# Mutating an antibody Fv against a Marinifilum helix-turn-helix protein

The target was the helix-turn-helix type 11 domain-containing protein from Marinifilum.

Target sequence: MNYEEFLKRMIYLKELIEKERTGTPEELANKLHISKSSVYRSINLLKNVGIPVDYSRAKGSYYLKKKKD

Starting Fv, with heavy (HC) and light (LC) chains each numbered sequentially: VH: QVQLVQSGAEVKKPGASVKVSCKASGYDFTFSVIHWVRQAPGQGLEWVGWIFPLFGVTFYAQKFRGRVTMTRDTSISTAYMELSRLRSDDTAVYYCARYYLTVEESYMDYWGRGTLVTVSS VL: QAVLTQPPSVSGAPGQRVTISCTGSSSNIGAGNDVHWYQQLPGTAPKLLIYGNNKRPSGVPDRFSGSKSGTSASLAITGLQAEDEADYYCQSKDNLDGSQVFGGGTQLTVL

Structure prediction before any mutation:
Amino acid sequence: MNYEEFLKRMIYLKELIEKERTGTPEELANKLHISKSSVYRSINLLKNVGIPVDYSRAKGSYYLKKKKD
Amino acid sequence: QVQLVQSGAEVKKPGASVKVSCKASGYDFTFSVIHWVRQAPGQGLEWVGWIFPLFGVTFYAQKFRGRVTMTRDTSISTAYMELSRLRSDDTAVYYCARYYLTVEESYMDYWGRGTLVTVSS
Amino acid sequence: QAVLTQPPSVSGAPGQRVTISCTGSSSNIGAGNDVHWYQQLPGTAPKLLIYGNNKRPSGVPDRFSGSKSGTSASLAITGLQAEDEADYYCQSKDNLDGSQVFGGGTQLTVL
């Protein structure tokens, strides 16, 4: 069982999102060496545990939403 | 500044359970693996297992499967290790350690001070 | 369960060079897995000393160095000092079961 490789990928994905360096979903799939479908699943896993990820066409990247009053 | 602050020493009887806590600060607790490592008096380091707090996913050393449970509370950045059916050879200092894990590197970079668990009748 | 083999003890006089060996197998060090080293001063928690075979974290002096070859790794300490008196542990990952494996530890005595 190789949970460590899954964790490495999720940690790397989080870093890319924080730095706004994911690129488009297709570019991110290439960076992670996974399918575009697996990119969407990974993003959905983050959303499902409460991480506020969204995509910005203007930035060409996934990013973390911030709440402001 | 990364800190791992562990709960205080415990004295237990054989057959009991113990739950040790490890409160993290100074980094993103949810995305960092926490290892648990123990050291019996005068002995070396022995790996117990790890938890990834974001998902609560765990992986235990074979020796401890069935007796150890690792959990976390992300709201207070705290990891827990519970060991059941204690015996005298479980007497040890139990450490938590942060696992620095990237695509390229993996190592335990920050350690708690340890929690002494003494099992005696 | 795999274990990395270290000598139980080594000693040296101040200013000398000592080495500590760490021998694994084809499923851990021999599989290309990194070796890390921890220093444990008396009565304290382990502290990262060397990571990724030969890299030093900030604050670790350059008289500590590491190497890896085949199924073995080595920690070298040059210019030995009294404060180097401690226990030293190597650590790697074992591919057979995905576990973390430690060496048995080496007690360094400074004469």

All structures and outcomes described here were computed, and none was measured in an experiment.

## HC Phe55→Trp / HC Leu101→Glu

The predicted effect of HC Phe55→Trp / HC Leu101→Glu was strongly negative. In the starting design, HC Phe55 lay against target Phe6, Met10, Leu45 and Val49, while HC Leu101 met target Glu4, Leu7, Lys8 and Ile11. The candidate could not be placed reliably on the target. Tryptophan may have crowded the first patch, or glutamate may have been repelled by target Glu4.

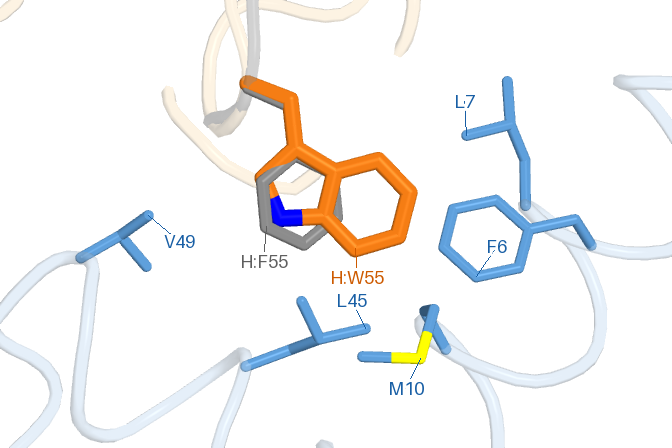
HC Phe55→Trp laid onto the earlier pose, with the old side chain gray, the new one orange, and target Phe6, Leu7, Met10, Leu45 and Val49 blue. Each close-up shows one of several predicted models, with close polar atoms joined by dashes; the description keeps to bonds found in a majority of the models.

## HC Phe55→Leu / HC Leu101→Ser

HC Phe55→Leu / HC Leu101→Ser also had a strongly negative predicted effect, and left the binding mode uncertain. Leucine lacks phenylalanine's broad ring, and serine is small and polar, so either could have left hydrophobic target surface uncovered.

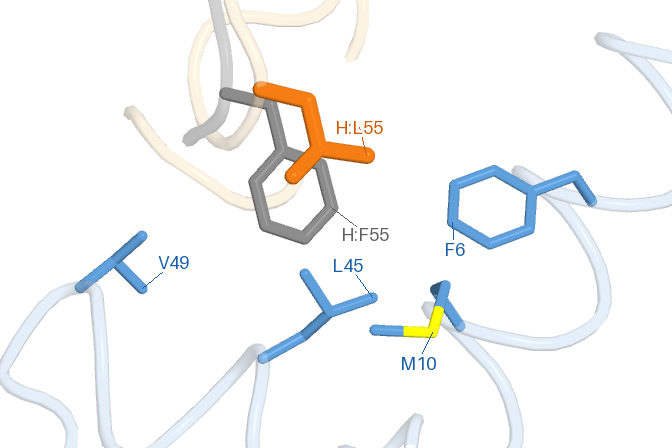
HC Phe55→Leu beside target Phe6, Met10, Leu45 and Val49.

## HC Ser106→Pro

For HC Ser106→Pro, the predicted effect was strongly negative. The serine, in CDR-H3, only grazed target Glu4, yet no dependable complex emerged without it. Proline restricts the backbone and removes an amide hydrogen, so it may have distorted the loop.

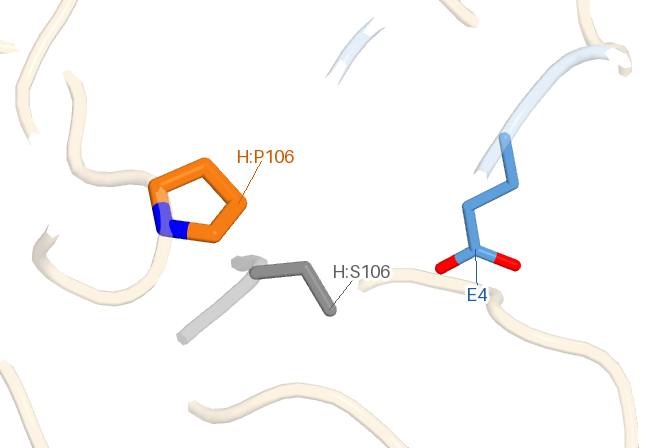
HC Ser106→Pro near target Glu4.

## HC Phe52→Leu / LC Asp34→Tyr

Combining HC Phe52→Leu / LC Asp34→Tyr gave a strongly negative predicted effect. HC Phe52, in CDR-H2, had covered target Leu7 and Ile11, one helical turn apart, whereas LC Asp34 made no consistent contact. Losing the ring is a plausible cause, but the candidate's placement was uncertain and neither mutation was tried alone.

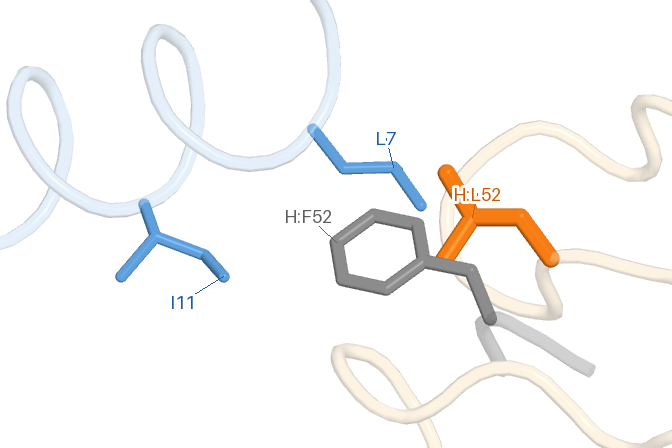
HC Phe52→Leu with target Leu7 and Ile11.

## HC Phe55→Thr

On its own, HC Phe55→Thr had a negative predicted effect. No reliable arrangement was found, but short, partly polar threonine probably could not span target Phe6, Met10, Leu45 and Val49 as the ring had.

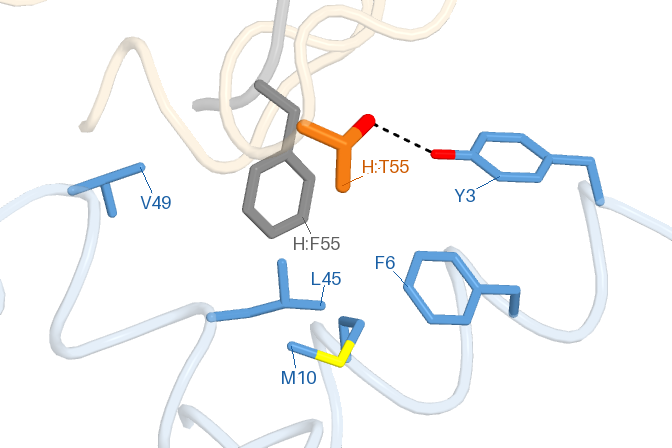
HC Phe55→Thr among target Tyr3, Phe6, Met10, Leu45 and Val49.

## HC Phe31→Gln / HC Tyr99→Ser

A strongly negative predicted effect followed HC Phe31→Gln / HC Tyr99→Ser. HC Phe31, in CDR-H1, had rested on target Lys14 and Leu46, and HC Tyr99, in CDR-H3, had lain against target Glu4 and hydrogen-bonded to it. The smaller polar replacements presumably gave up that packing, although their own contacts could not be established.

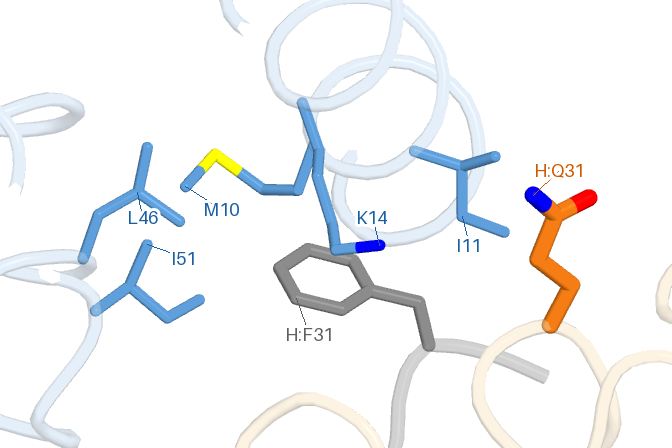
HC Phe31→Gln with target Met10, Ile11, Lys14, Leu46 and Ile51.

## HC Asp28→Lys / HC Val57→Ile

HC Asp28→Lys / HC Val57→Ile was negative in its predicted effect. HC Asp28 had formed a salt bridge with target Lys14 while sitting near the like-charged target Glu18; HC Val57 had no stable contact. Reversing the charge may have cost more at Lys14 than it relieved at Glu18, but the modelled complex was too uncertain to tell.

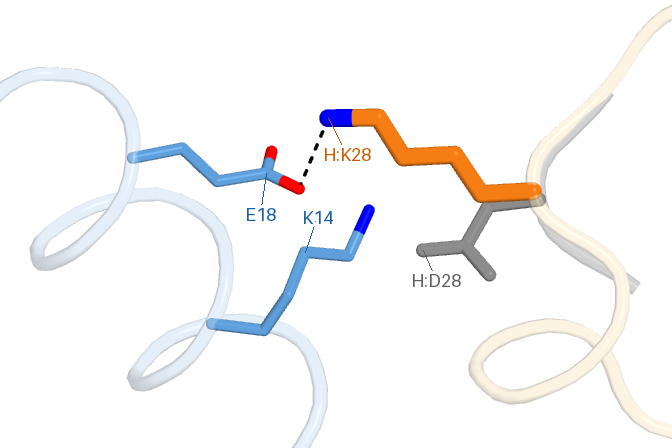
HC Asp28→Lys near target Lys14 and Glu18.

## HC Tyr99→Arg

The predicted effect of HC Tyr99→Arg was strongly negative. Arginine could in principle pair with target Glu4, the tyrosine's partner, yet no convincing complex formed. The ring's shape and the placement of its hydrogen bond may have mattered more than an opposite charge.

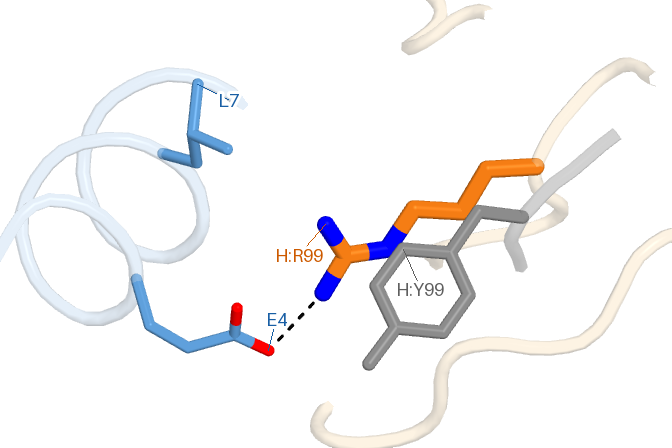
HC Tyr99→Arg beside target Glu4 and Leu7.

## HC Leu54→Ala

HC Leu54→Ala had a positive predicted effect, and this candidate replaced the starting design as the current lead. The leucine, in CDR-H2, had pressed against target Val49 and Ile51, whereas alanine only brushed Val49. Meanwhile, HC Phe31 gained contact with target Met10. Removing bulk may have let that ring settle more fully against the helix.

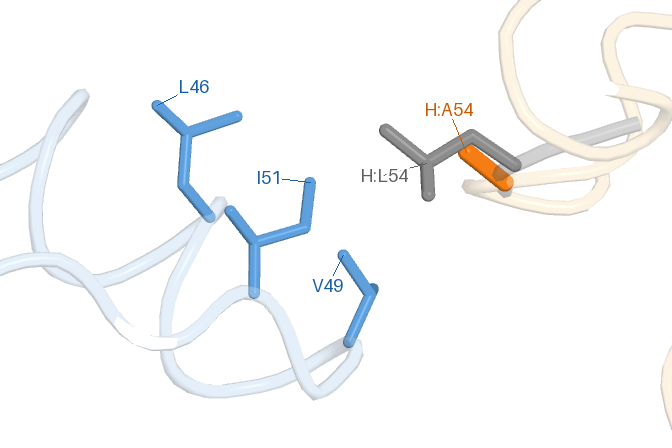
HC Leu54→Ala with target Leu46, Val49 and Ile51.

## HC Phe31→Leu / HC Leu101→Asp

Against the current lead, HC Phe31→Leu / HC Leu101→Asp gave a strongly negative predicted effect. HC Phe31 had been covering target Met10, Ile11, Lys14, Leu46 and Ile51, and HC Leu101 target Glu4, Lys8 and Ile11. The new contacts were unresolved. Leucine may have underfilled the ring's site, and aspartate would be expected to suit neither acidic Glu4 nor nonpolar Ile11.

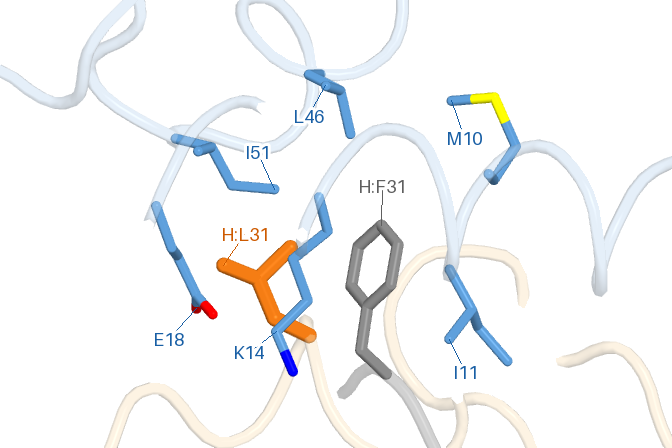
HC Phe31→Leu among target Met10, Ile11, Lys14, Glu18, Leu46 and Ile51.

## HC Val57→Leu / LC Asp97→Ser

With HC Val57→Leu / LC Asp97→Ser, the predicted effect was positive, and both mutations joined the current lead. HC Val57 had by now come to lie against target Tyr3, and leucine kept that contact. Neither residue at LC position 97 engaged the target consistently. Leucine's longer reach or the removal of a charge may have helped, but the contacts did not explain the gain.

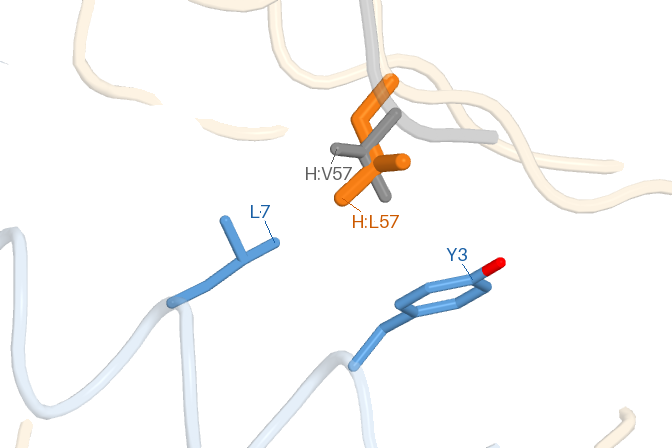
HC Val57→Leu beside target Tyr3 and Leu7.

## HC Phe52→Val / HC Glu104→Gly

HC Phe52→Val / HC Glu104→Gly produced a strongly negative predicted effect, with no well-defined complex. Valine was probably too short to replace the ring over target Leu7 and Ile11. HC Glu104 had no regular target partner, but glycine could have loosened CDR-H3.

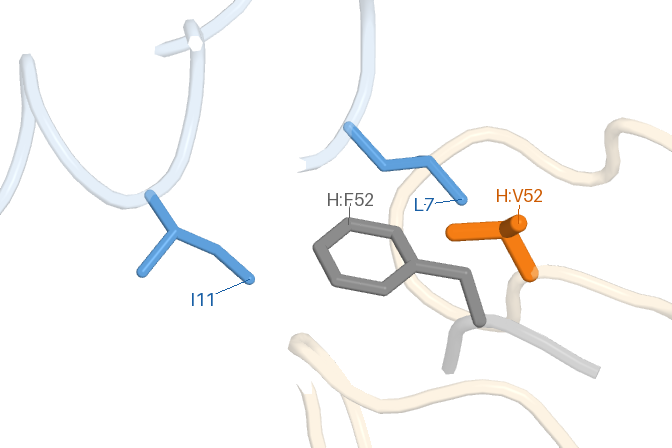
HC Phe52→Val with target Leu7 and Ile11.

## HC Phe31→Met / LC Lys93→Pro

The predicted effect was strongly negative for HC Phe31→Met / LC Lys93→Pro. Flexible methionine replaced the ring in the patch around target Met10 and Leu46, and proline removed the CDR-L3 charge that had formed a salt bridge with target Glu4. Either could explain why the Fv found no clear position.

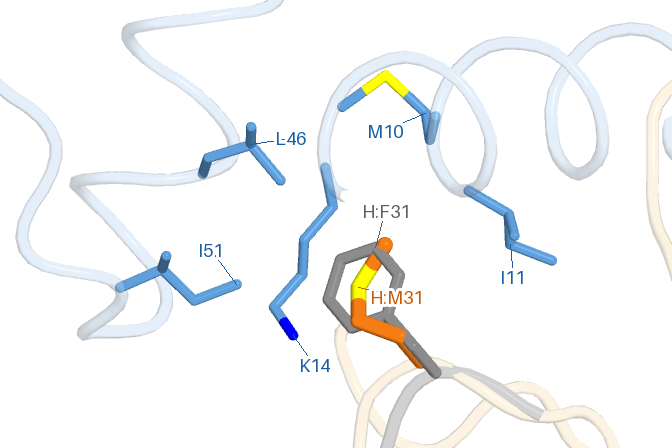
HC Phe31→Met with target Met10, Ile11, Lys14, Leu46 and Ile51.

## HC Thr102→His / LC Gly98→Ser

HC Thr102→His / LC Gly98→Ser had a positive predicted effect, and both mutations were carried into the current lead. Threonine had skimmed target Lys8, while histidine lightly touched both Lys8 and Glu15. LC position 98 made no lasting contact before or after. Elsewhere, HC Phe55 gained contact with target Leu7, suggesting a small adjustment in how the Fv sat.

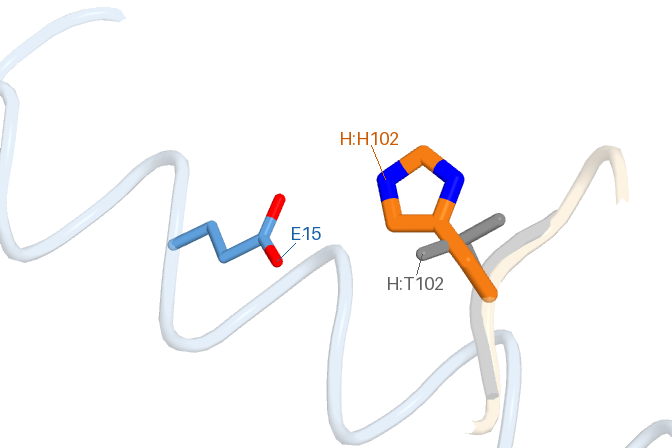
HC Thr102→His near target Glu15.

## HC Asp28→Ser / HC His102→Thr

For HC Asp28→Ser / HC His102→Thr, the predicted effect was negative. The salt bridge to target Lys14 gave way to a glancing contact, threonine no longer reached target Glu15, and HC Leu101 lost its hold on target Leu7. These losses apparently outweighed any relief of repulsion near target Glu18, though the two mutations' shares could not be separated.

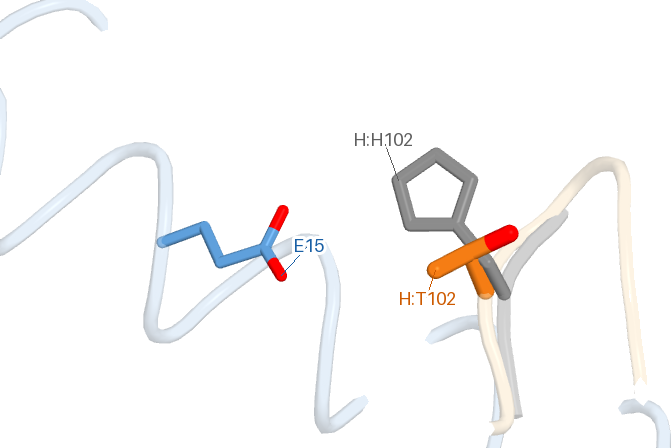
HC His102→Thr near target Glu15.

## HC Phe31→Leu

Tried alone, HC Phe31→Leu had a strongly negative predicted effect and yielded no trustworthy placement. Hydrophobicity by itself therefore seemed insufficient: bridging target Met10, Ile11, Lys14, Leu46 and Ile51 probably required the broad, flat ring. This also fitted the earlier candidates carrying glutamine, leucine or methionine here.

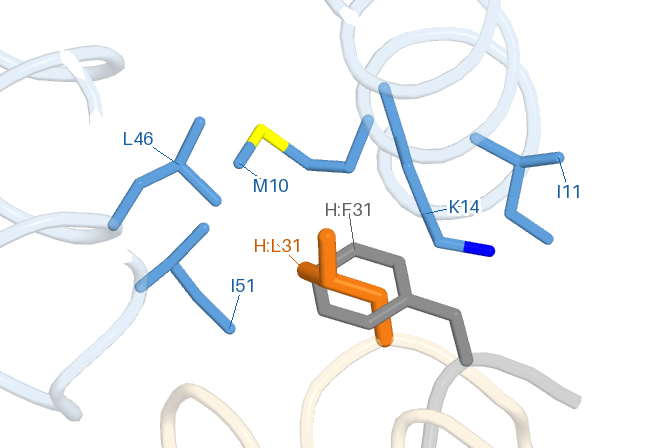
HC Phe31→Leu beside target Met10, Ile11, Lys14, Leu46 and Ile51.

## HC Ala54→Leu

The reversion HC Ala54→Leu gave a negative predicted effect. Leucine again leaned on target Val49 and Ile51, but HC Phe31 lost target Met10, HC Phe55 lost target Leu7, and HC Phe59 lost target Tyr3. The larger side chain appeared to gain local contact at the expense of the surrounding aromatic residues.

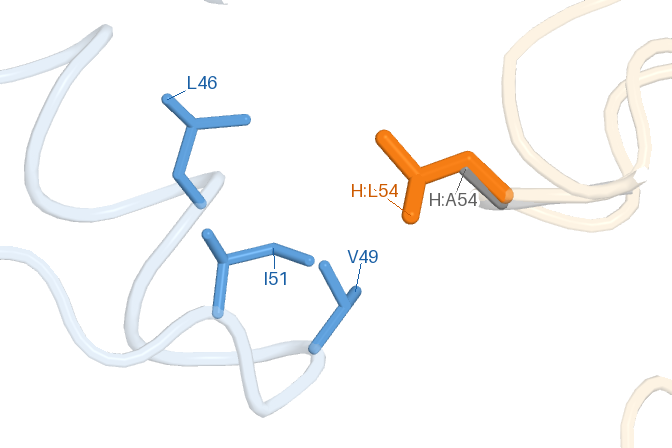
HC Ala54→Leu with target Leu46, Val49 and Ile51.

## HC Phe52→Ser / HC Tyr99→Phe

The predicted effect of HC Phe52→Ser / HC Tyr99→Phe was strongly negative. Serine offered little to cover target Leu7 and Ile11, and phenylalanine lacked a hydroxyl to donate to target Glu4. With the complex poorly defined and both positions changed, the value of the hydroxyl alone remained unknown.

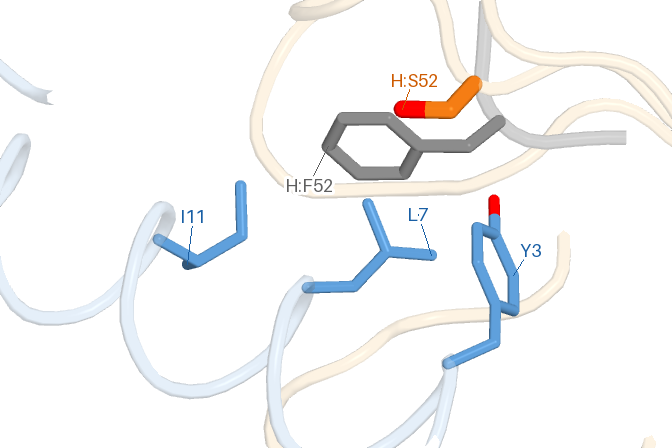
HC Phe52→Ser near target Tyr3, Leu7 and Ile11.

## HC Leu54→Ala / HC Val57→Leu / HC Thr102→His / LC Asp97→Ser / LC Gly98→Ser

The best design overall carried these five mutations. Their combined predicted effect relative to the start was strongly positive, and the interface was modelled with moderate confidence.

Final sequences: VH: QVQLVQSGAEVKKPGASVKVSCKASGYDFTFSVIHWVRQAPGQGLEWVGWIFPAFGLTFYAQKFRGRVTMTRDTSISTAYMELSRLRSDDTAVYYCARYYLHVEESYMDYWGRGTLVTVSS VL: QAVLTQPPSVSGAPGQRVTISCTGSSSNIGAGNDVHWYQQLPGTAPKLLIYGNNKRPSGVPDRFSGSKSGTSASLAITGLQAEDEADYYCQSKDNLSSSQVFGGGTQLTVL

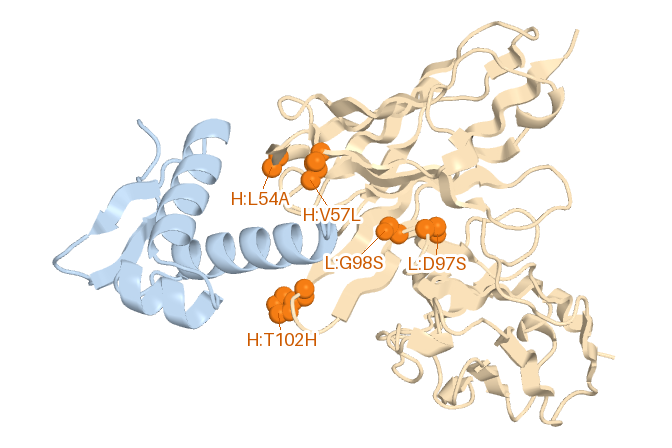
The whole final complex, with the target pale blue, the binder pale orange and the side chains that differ from the start as orange spheres.

## What this target wants from a binder

The predictions favored aromatic cover for the target's hydrophobic helical surface: HC Phe31 across target Met10, Ile11 and Leu46, HC Phe52 over target Leu7 and Ile11, and HC Phe55 against target Phe6, Leu7, Met10 and Val49. Single mutations supported HC Phe31 and HC Phe55, whereas HC Phe52 and the nonpolar HC Leu101 were changed only in pairs. HC Trp50, Leu57 and Phe59 around target Tyr3, and HC Val103 on target Tyr12, completed the modelled packing.

For the target's charged residues, the favored designs kept HC Tyr99 and LC Lys93 on Glu4, and HC Asp28 on Lys14. They also had a small side chain at HC position 54, which apparently made room for the rings. HC His102 and the two LC serines came in favorable pairs, without individual credit.

The predictions argued against shrinking the central hydrophobic residues or making them polar, restoring leucine at HC position 54, trading HC Tyr99 for arginine, and placing proline at HC position 106.